# Editing an antibody against a Flavobacteriales cytochrome c domain

A lysine stands out at this binding site, projecting from a helix that also carries an aspartate, a glutamate and a valine. The target is a cytochrome c domain-containing protein from Flavobacteriales, and the binder is an antibody Fv. All structures and binding changes described here are computed, not measured in the laboratory.

Target sequence: MRFLLFLLLTIPVLFSSCEQSIEEIEKLPETERGKALYDAKCASCHGEDGTLGSSGAKDLSQSTLTDVEIKNCILNGNEKGMPPFKDQLGAEENLNLLVAYVKSLRK

Starting antibody: VH: EVQLVESGGGLVQPGRSLRLSCAASGFTFRYYDMHWVRQVPGKGLEWVSGIYGSEGDTGYVKSVKGRFTISRDNAKNSLYLQMNSLRAEDTALYYCVKEKFDLSEGYLSLSWGQGTLVTVSS VL: DIQMTQSPSTLSASVGDRVTITCRASQSINIYLAWYQQKPGKAPKFLIYKASNLLRGTPSRFSGSGDGTEFSLTISSLQPDDFATYYCLELYSSSFTFGQGTKVEIK

Here is the predicted structure of the unmutated complex.
């Protein structure tokens, strides 16, 4: 019984720590928000360093897209399978912090 | 309310310099990409320069590259355009422009100042 | 380097007329085209986003269409307030390119 209760308590905590809400992210210091947004919305396909390529996702380390091109793609998706993220980012400042983080992944 | 107030325009001889300023208010300035767009009176609009993010990547239209320098002071909520080696074709109304993204409908629009007139003439 | 070719340069029309303005991009800009209205001494006023979507406050007589490289703005029944200059603008790249404008004048 003691081991079963321990396993149940650890599983929910680990699962919860992987899914930050926008509200929780907005409480973070400004310098941490871009990465937190990326981890919450982007890393599953692009990977932690932007190079994973899961589900056909572009290698962000090699990207030369401009800021407006990145923002349009994040908000509206593209024809290559990236889903739209409009309505999922909260305030406009979060989009700008996310874009700055995405650009920081470039080699 | 977003406000963008340009200043520093005037009459100047070819080959001289001017520095344009834009005082911004009503938003957290450091988060937003900013631009200069110009318009020859009675004619069309032309993007001149942009400054992107707090780290300050910059872009310029070919006709001004090497002569104009865009910069920002995030502590003073100010955007600048240093214009060197001015030419007659640089005569225009210069607008300070803020990017504005609607995150629910997923579109870009622009917020404009009133403009400051630069006249380059002998 | 995206070029935007707008036509006609000038359009003479009467109140009640249906008018159409066209814009062609030198390369695909997807749906990232905006239409602006400008009156003398005023900054441009935003009418249509993403080629076909009316901004809140844009009268329903305005409509936009197109994607890729070919776009149009239509005013179904011209009103006195509609005599102005209209610009298409690509918001696909970070170095925004404007069409040269169409002045709509009273006949």
């Amino acid at each position: 019984m003691r081991f079963l209760l321990f396993l149940l308590l650890t599983i929910p905590v680990l699962f919860s720590s992987c899914e930050q809400s926008i509200e929780e992210i907005e409480k973070l210091p400004e310098t941490e928000r871009g990465k937190a947004l990326y981890d919450a919305k982007c890393a599953s396909c692009h990977g932690e360093d932007g190079t994973l390529g899961s589900s056909g996702a572009k290698d962000l380390s090699q990207s030369t897209l401009t800021d407006v091109e990145i923002k349009n793609c994040i908000l509206n998706g593209n024809e290559k399978g990236m889903p739209p993220f409009k309505d999922q980012l909260g305030a406009e400042e979060n989009l700008n912090l996310l874009v700055a983080y995405v650009k920081s992944l470039r080699k | 309310e977003v406000q963008l107030v340009e200043s520093g325009g005037g009459l100047v001889q070819p080959g001289r310099s001017l520095r344009l300023s834009c005082a911004a208010s009503g938003f957290t300035f450091r988060y937003y990409d900013m631009h200069w767009v110009r318009q020859v009176p009675g004619k069309g609009l032309e993007w001149v320069s942009g400054i992107y993010g707090s780290e300050g990547d910059t872009g310029y239209v070919k006709s001004v590259k090497g002569r104009f320098t865009i910069s920002r002071d995030n502590a003073k909520n100010s955007l600048y355009l240093q214009m060197n080696s001015l030419r007659a074709e640089d005569t225009a109304l210069y607008y300070c422009v803020k990017e504005k993204f609607d995150l629910s409908e997923g579109y870009l629009s622009l917020s404009w100042g009133q403009g400051t007139l630069v006249t380059v003439s002998s | 380097d995206i070029q935007m070719t707008q036509s006609p340069s000038t359009l003479s029309a009467s109140v009640g007329d249906r008018v159409t303005i066209t814009c062609r991009a030198s390369q695909s800009i997807n749906i990232y085209l905006a239409w602006y209205q400008q009156k003398p001494g005023k900054a441009p006023k935003f009418l249509i986003y993403k080629a076909s979507n009316l901004l809140r406050g844009t009268p329903s007589r305005f409509s936009g269409s197109g994607d890729g490289t070919e776009f149009s703005l239509t005013i179904s029944s011209l009103q006195p307030d509609d005599f102005a200059t209209y610009y298409c603008l690509e918001l696909y790249s970070s170095s925004f390119t404007f069409g040269q404008g169409t002045k709509v004048e009273i006949k």

Numbering is sequential along each chain. In the starting model, that lysine, target Lys71, forms salt bridges with heavy-chain Asp33 and Glu99. The heavy chain also meets target Glu30 and the helix bearing Glu92, Leu95 and Lys103, while the light chain covers target Val68, Asn72 and Asn76. Each variant is compared with the baseline, the best design up to that point.

## Heavy-chain Y32F

Y32F yields a binder predicted to grip the target about as firmly as the baseline, which stays. In CDR-H1, Phe32 packs against target Glu92 and Glu93 as tyrosine does, but cannot hydrogen-bond to Glu93. A new salt bridge from heavy-chain Lys98 to target Glu92 may compensate.

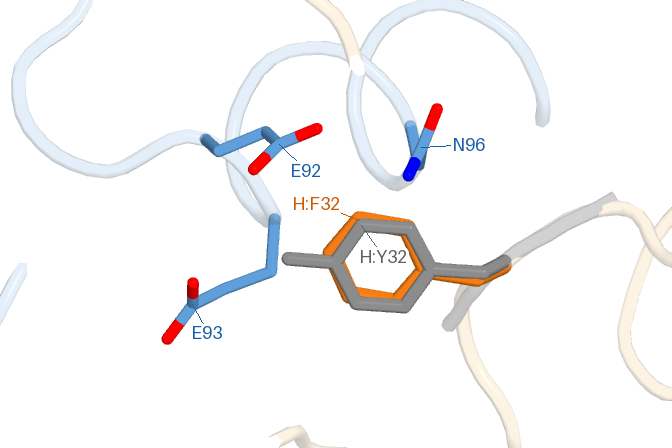
Heavy-chain Y32F near target Glu92, Glu93 and Asn96, with the old side chain gray, the new one orange and target residues blue. Dashes in these pictures mark polar contacts in a single prediction; a bond that most other predictions lack is treated as absent in the text.

## Heavy-chain F101I

F101I may render the binder more potent, according to the prediction, and becomes the baseline. In CDR-H3, isoleucine keeps phenylalanine's packing against target Glu92 and Leu95, but gives up Lys71, Leu75 and a backbone hydrogen bond to Glu92.

Its neighbors adjust: heavy-chain Glu99 bonds to target Asn96, Ser104 to Lys86 and Leu108 packs against Lys71, while heavy-chain Leu103 loses its hold on target Asp87 and Leu95. The benefit plausibly lies in how the whole loop settles.

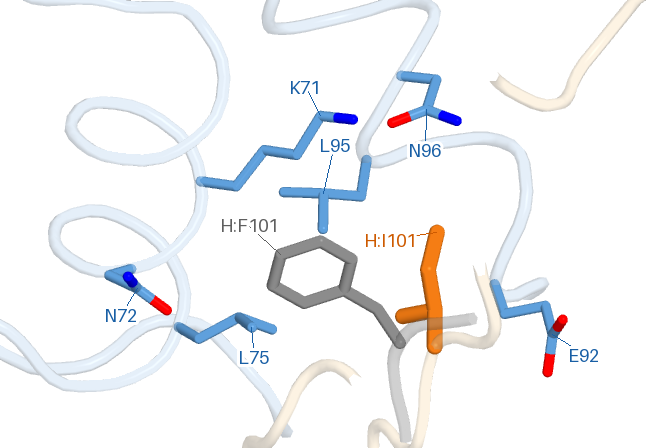
Heavy-chain F101I among target Lys71, Leu75, Glu92 and Leu95.

## Heavy-chain Y31I

Y31I keeps predicted affinity at baseline and is not retained. This CDR-H1 position stops touching target Glu30 but preserves its packing against Glu93 and Leu97 and its backbone hydrogen bond to Asn96. An aliphatic side chain appears sufficient here.

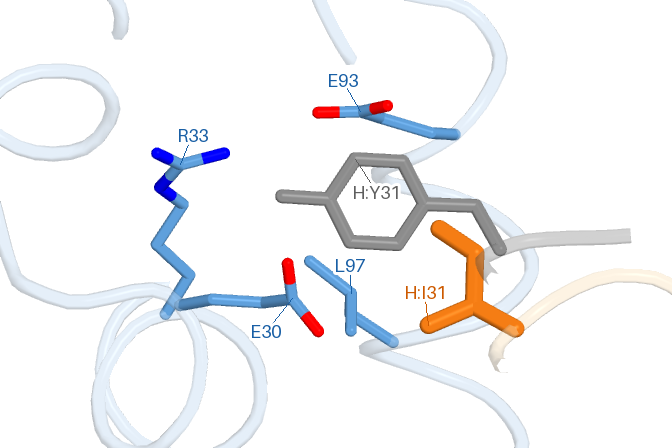
Heavy-chain Y31I beside target Glu30, Glu93 and Leu97.

## Heavy-chain D57E with light-chain L55Y and S93T

This combination seems not to matter for predicted binding, and the baseline stands. In CDR-H2, Glu57 keeps the salt bridge to target Lys103 but approaches the like charge of Asp67. Light-chain position 55 makes no stable contact either way, and position 93 only grazes target Thr66 and Val68.

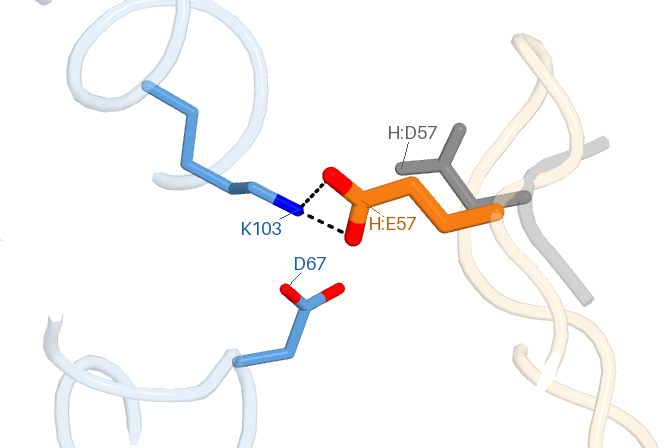
Heavy-chain D57E with target Asp67 and Lys103.

## Heavy-chain Y31L and G106D with light-chain S94K

Under these edits, predicted binding deteriorates sharply, and they are dropped. Leu31 preserves tyrosine's contacts. In CDR-H3, Asp106 hydrogen-bonds to target Asn76, which glycine bonds through its backbone. In CDR-L3, Lys94 replaces a serine lying lightly against target Thr66, Asp67 and Val68, and brings positive charge near Lys103.

The antibody shifts, breaking the salt bridges from heavy-chain Asp33 to target Lys71 and from heavy-chain Asp57 to target Lys103. The two new charges are plausible causes, though neither is isolated.

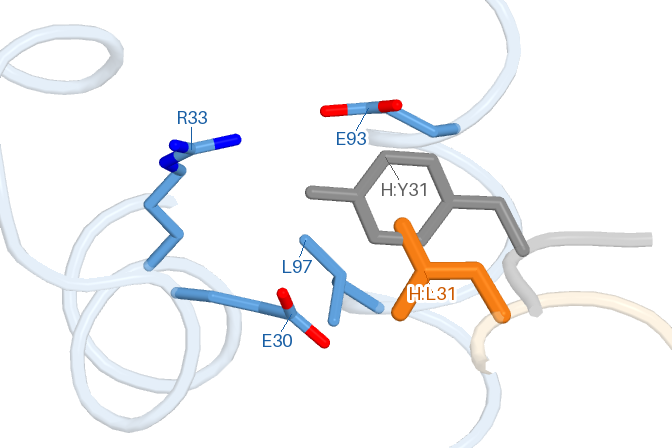
Heavy-chain Y31L near target Glu30, Glu93 and Leu97.

## Heavy-chain I101Y with light-chain Y92N and S95R

These edits yield a binder expected to hold the target as firmly as the baseline, which is kept. Tyr101 retains isoleucine's packing and adds hydrogen bonds to target Lys71 and Asn96. However, heavy-chain Glu99 and Ser104 lose their recently gained bonds. In CDR-L3, Asn92 gives up tyrosine's bond and packing with target Glu69, while position 95 still makes no lasting contact. Gains and losses may cancel, so a large ring at heavy-chain position 101 is not necessarily harmful.

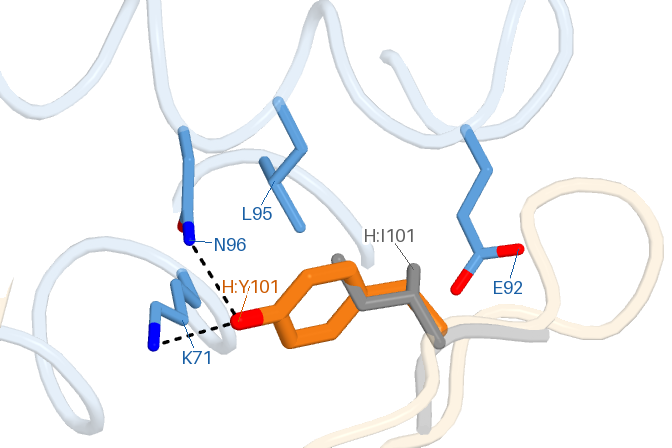
Heavy-chain I101Y with target Lys71, Glu92, Leu95 and Asn96.

## Heavy-chain D57E

Alone, D57E leaves modelled potency about equal to the baseline and is set aside. The longer side chain again pairs with target Lys103 while nearing Asp67, suggesting that either acid serves.

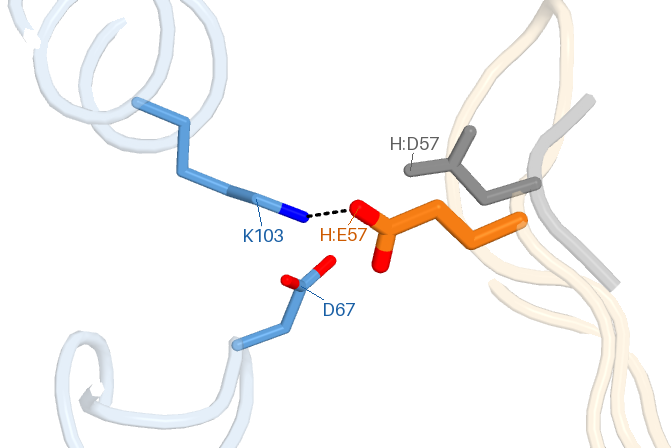
Heavy-chain D57E alongside target Asp67 and Lys103.

## Heavy-chain S104A

S104A keeps computed affinity at baseline and is not adopted. This CDR-H3 residue bonds to target Lys86 through its backbone, which alanine does equally well without a hydroxyl.

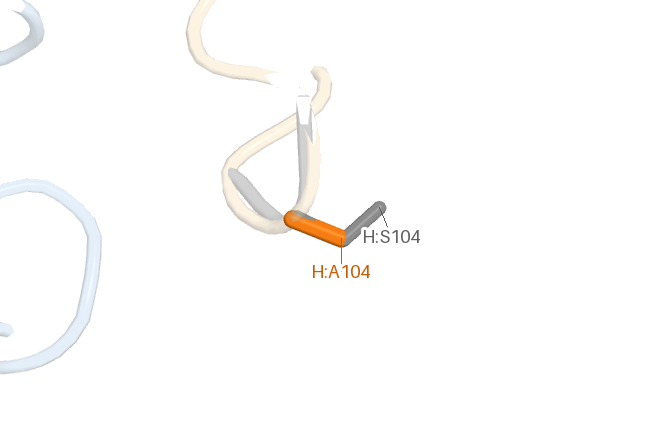
Heavy-chain S104A, with no target residue close enough to be drawn.

## Heavy-chain L103S and G106K with light-chain S93Y

This variant seems to hurt predicted binding severely and is discarded. The model cannot place the antibody reliably, so the new contacts are unknown. In the baseline, heavy-chain Leu103 packs against target Leu89 and Glu92, Gly106 bonds to Asn76, and light-chain Ser93 sits at the rim. Serine offers less nonpolar surface than leucine, and lysine adds bulk and charge near target Lys86, but these explanations are conjecture.

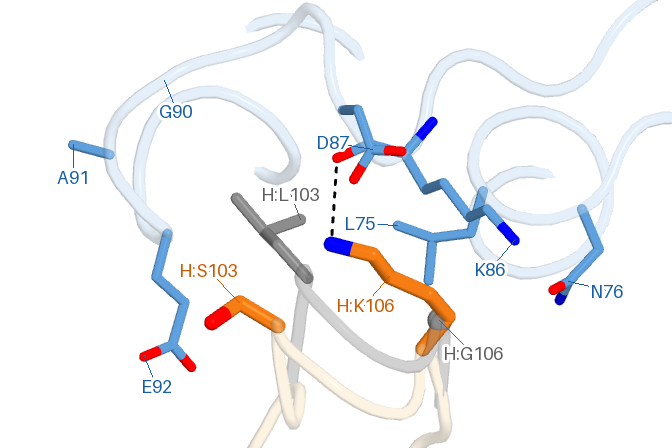
Heavy-chain L103S and G106K with target Leu75, Asn76, Lys86 and Glu92.

## Light-chain L91H

With L91H, predicted binding holds steady and the baseline is unchanged. This CDR-L3 position hydrogen-bonds to target Asn72 through its backbone before and after, which probably explains the tolerance.

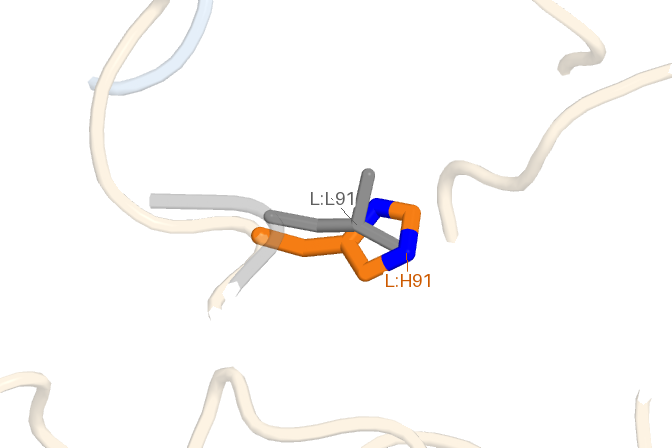
Light-chain L91H, with no target residue near enough to be shown.

## Light-chain L55Y, S93T and F96Y

These edits yield a binder predicted to grip more firmly, and all three enter the baseline. Tyr55 remains off the interface and Thr93 at its edge. In CDR-L3, Tyr96 packs against target Val68, where the baseline phenylalanine has no stable contact. Heavy-chain Leu108 also reaches that valine and heavy-chain Tyr52 packs against target Asp67, while light-chain Tyr92 releases target Glu69.

Because L55Y and S93T bring no gain when combined with heavy-chain D57E, itself neutral, F96Y is the likeliest contributor, perhaps by covering the nonpolar valine. It is not tested alone.

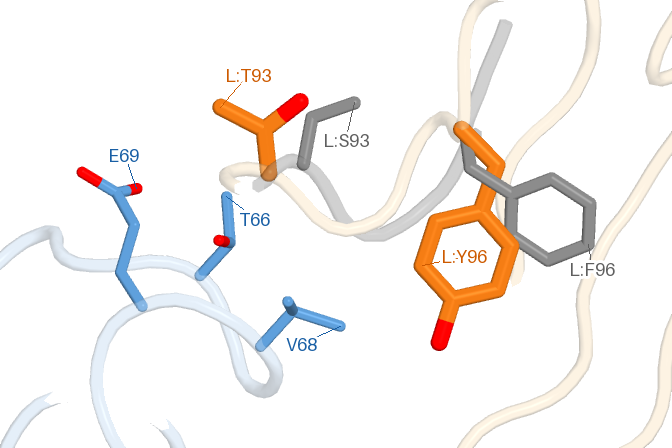
Light-chain S93T and F96Y beside target Thr66, Val68 and Glu69.

## Light-chain A51G

A51G is expected to leave the binder equally potent and is not carried forward. Neither residue at this CDR-L2 position makes lasting contact with the target. Heavy-chain Leu108 slips off target Val68 without evident cost.

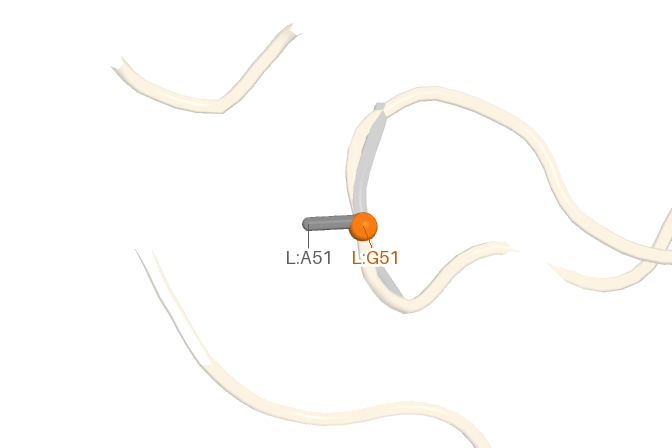
Light-chain A51G, with no target residue within drawing range.

## Heavy-chain L103H and G106L with light-chain L91N

This combination lowers predicted affinity, so the baseline remains. His103 keeps leucine's packing, reaches target Leu95 and bonds to the backbone of Asp87, Ala91 and Glu92. Leu106 keeps the backbone bond to target Asn76 and adds packing against Leu75 and Lys86. Light-chain Asn91 preserves the backbone bond to target Asn72.

Elsewhere, light-chain Tyr32 loses its bond to target Asn76, and heavy-chain Tyr52 and Leu108 leave target Asp67 and Val68. Added bulk in CDR-H3 may disturb this region, but the contacts alone do not settle the cause.

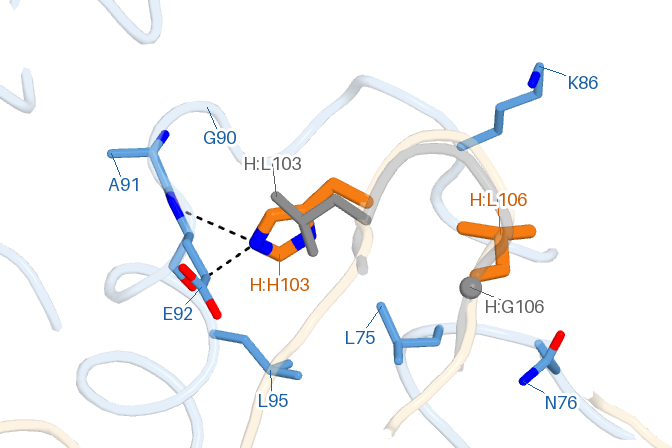
Heavy-chain L103H and G106L among target Leu75, Asn76, Lys86, Glu92 and Leu95.

## Heavy-chain Y52N and G106T with light-chain Y32E

These edits seem to hurt modelled binding greatly and are rejected. In CDR-H2, Asn52 trades packing against target Asp67 for a hydrogen bond. Thr106 keeps the backbone bond to target Asn76, bonds to it through its side chain and touches Lys86. In CDR-L1, Glu32 still packs against target Asn72 but loses tyrosine's bonds to Asn76 and the Asn72 backbone. That loss may matter, although Gly106 is again replaced and the effects cannot be separated.

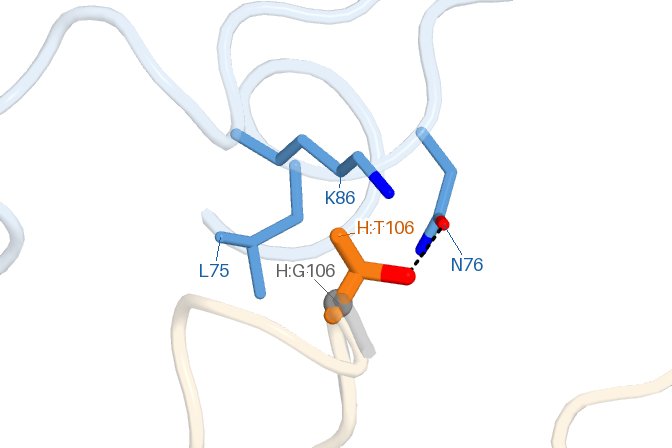
Heavy-chain G106T near target Leu75, Asn76 and Lys86.

## Light-chain T93K

With T93K, computed binding holds steady, and the edit is not kept. Threonine skims target Thr66 and Val68, whereas lysine packs against Glu69 without forming a salt bridge. An opposite charge at this peripheral position apparently adds little.

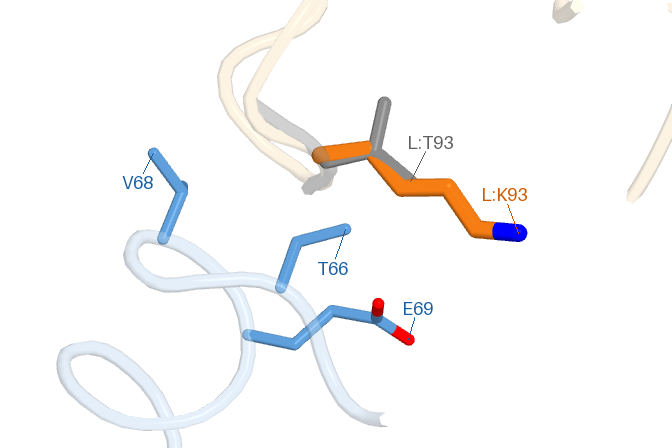
Light-chain T93K with target Thr66, Val68 and Glu69.

## The resulting design and what the target favors

The best design carries heavy-chain F101I and light-chain L55Y, S93T and F96Y. It is predicted to bind far better than the starting antibody, with a confidently modelled interface.

Final sequence: VH: EVQLVESGGGLVQPGRSLRLSCAASGFTFRYYDMHWVRQVPGKGLEWVSGIYGSEGDTGYVKSVKGRFTISRDNAKNSLYLQMNSLRAEDTALYYCVKEKIDLSEGYLSLSWGQGTLVTVSS VL: DIQMTQSPSTLSASVGDRVTITCRASQSINIYLAWYQQKPGKAPKFLIYKASNLYRGTPSRFSGSGDGTEFSLTISSLQPDDFATYYCLELYTSSYTFGQGTKVEIK

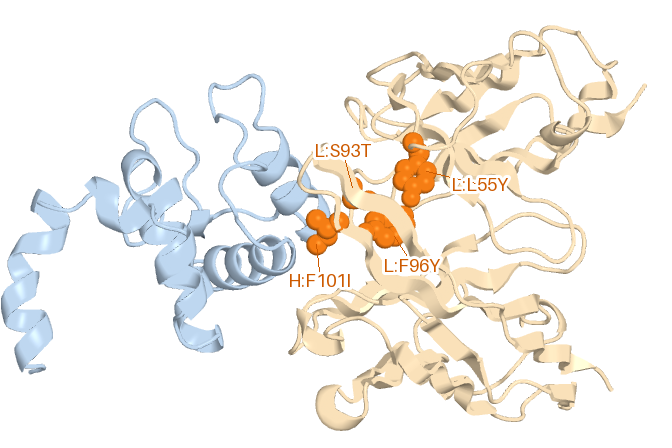
The final complex, with the target pale blue, the binder pale orange and side chains that differ from the start as orange spheres.

The predictions favor keeping complementary charges: acids at heavy-chain positions 33 and 99 for target Lys71, either acid at 57 for Lys103, and heavy-chain Arg30 for target Glu30. Of these, only position 57 is varied directly.

Nonpolar packing completes the heavy-chain interface, with Ile101 against target Glu92 and Leu95, Leu103 against Leu89, and Leu108 along the Lys71 helix. On the light chain, the predictions favor Tyr96 over target Val68, Tyr32 bonding to Asn72 and Asn76, and a small polar residue at 94. Heavy-chain positions 31, 32 and 104 and light-chain positions 51, 91 and 93 tolerate the single edits tried.

The main changes to avoid are replacing heavy-chain Gly106, breaking the light-chain Tyr32 hydrogen bonds and placing positive charge near target Lys103. Every variant lacking that glycine is predicted to bind less well, even when it adds contacts, although each also carries other edits.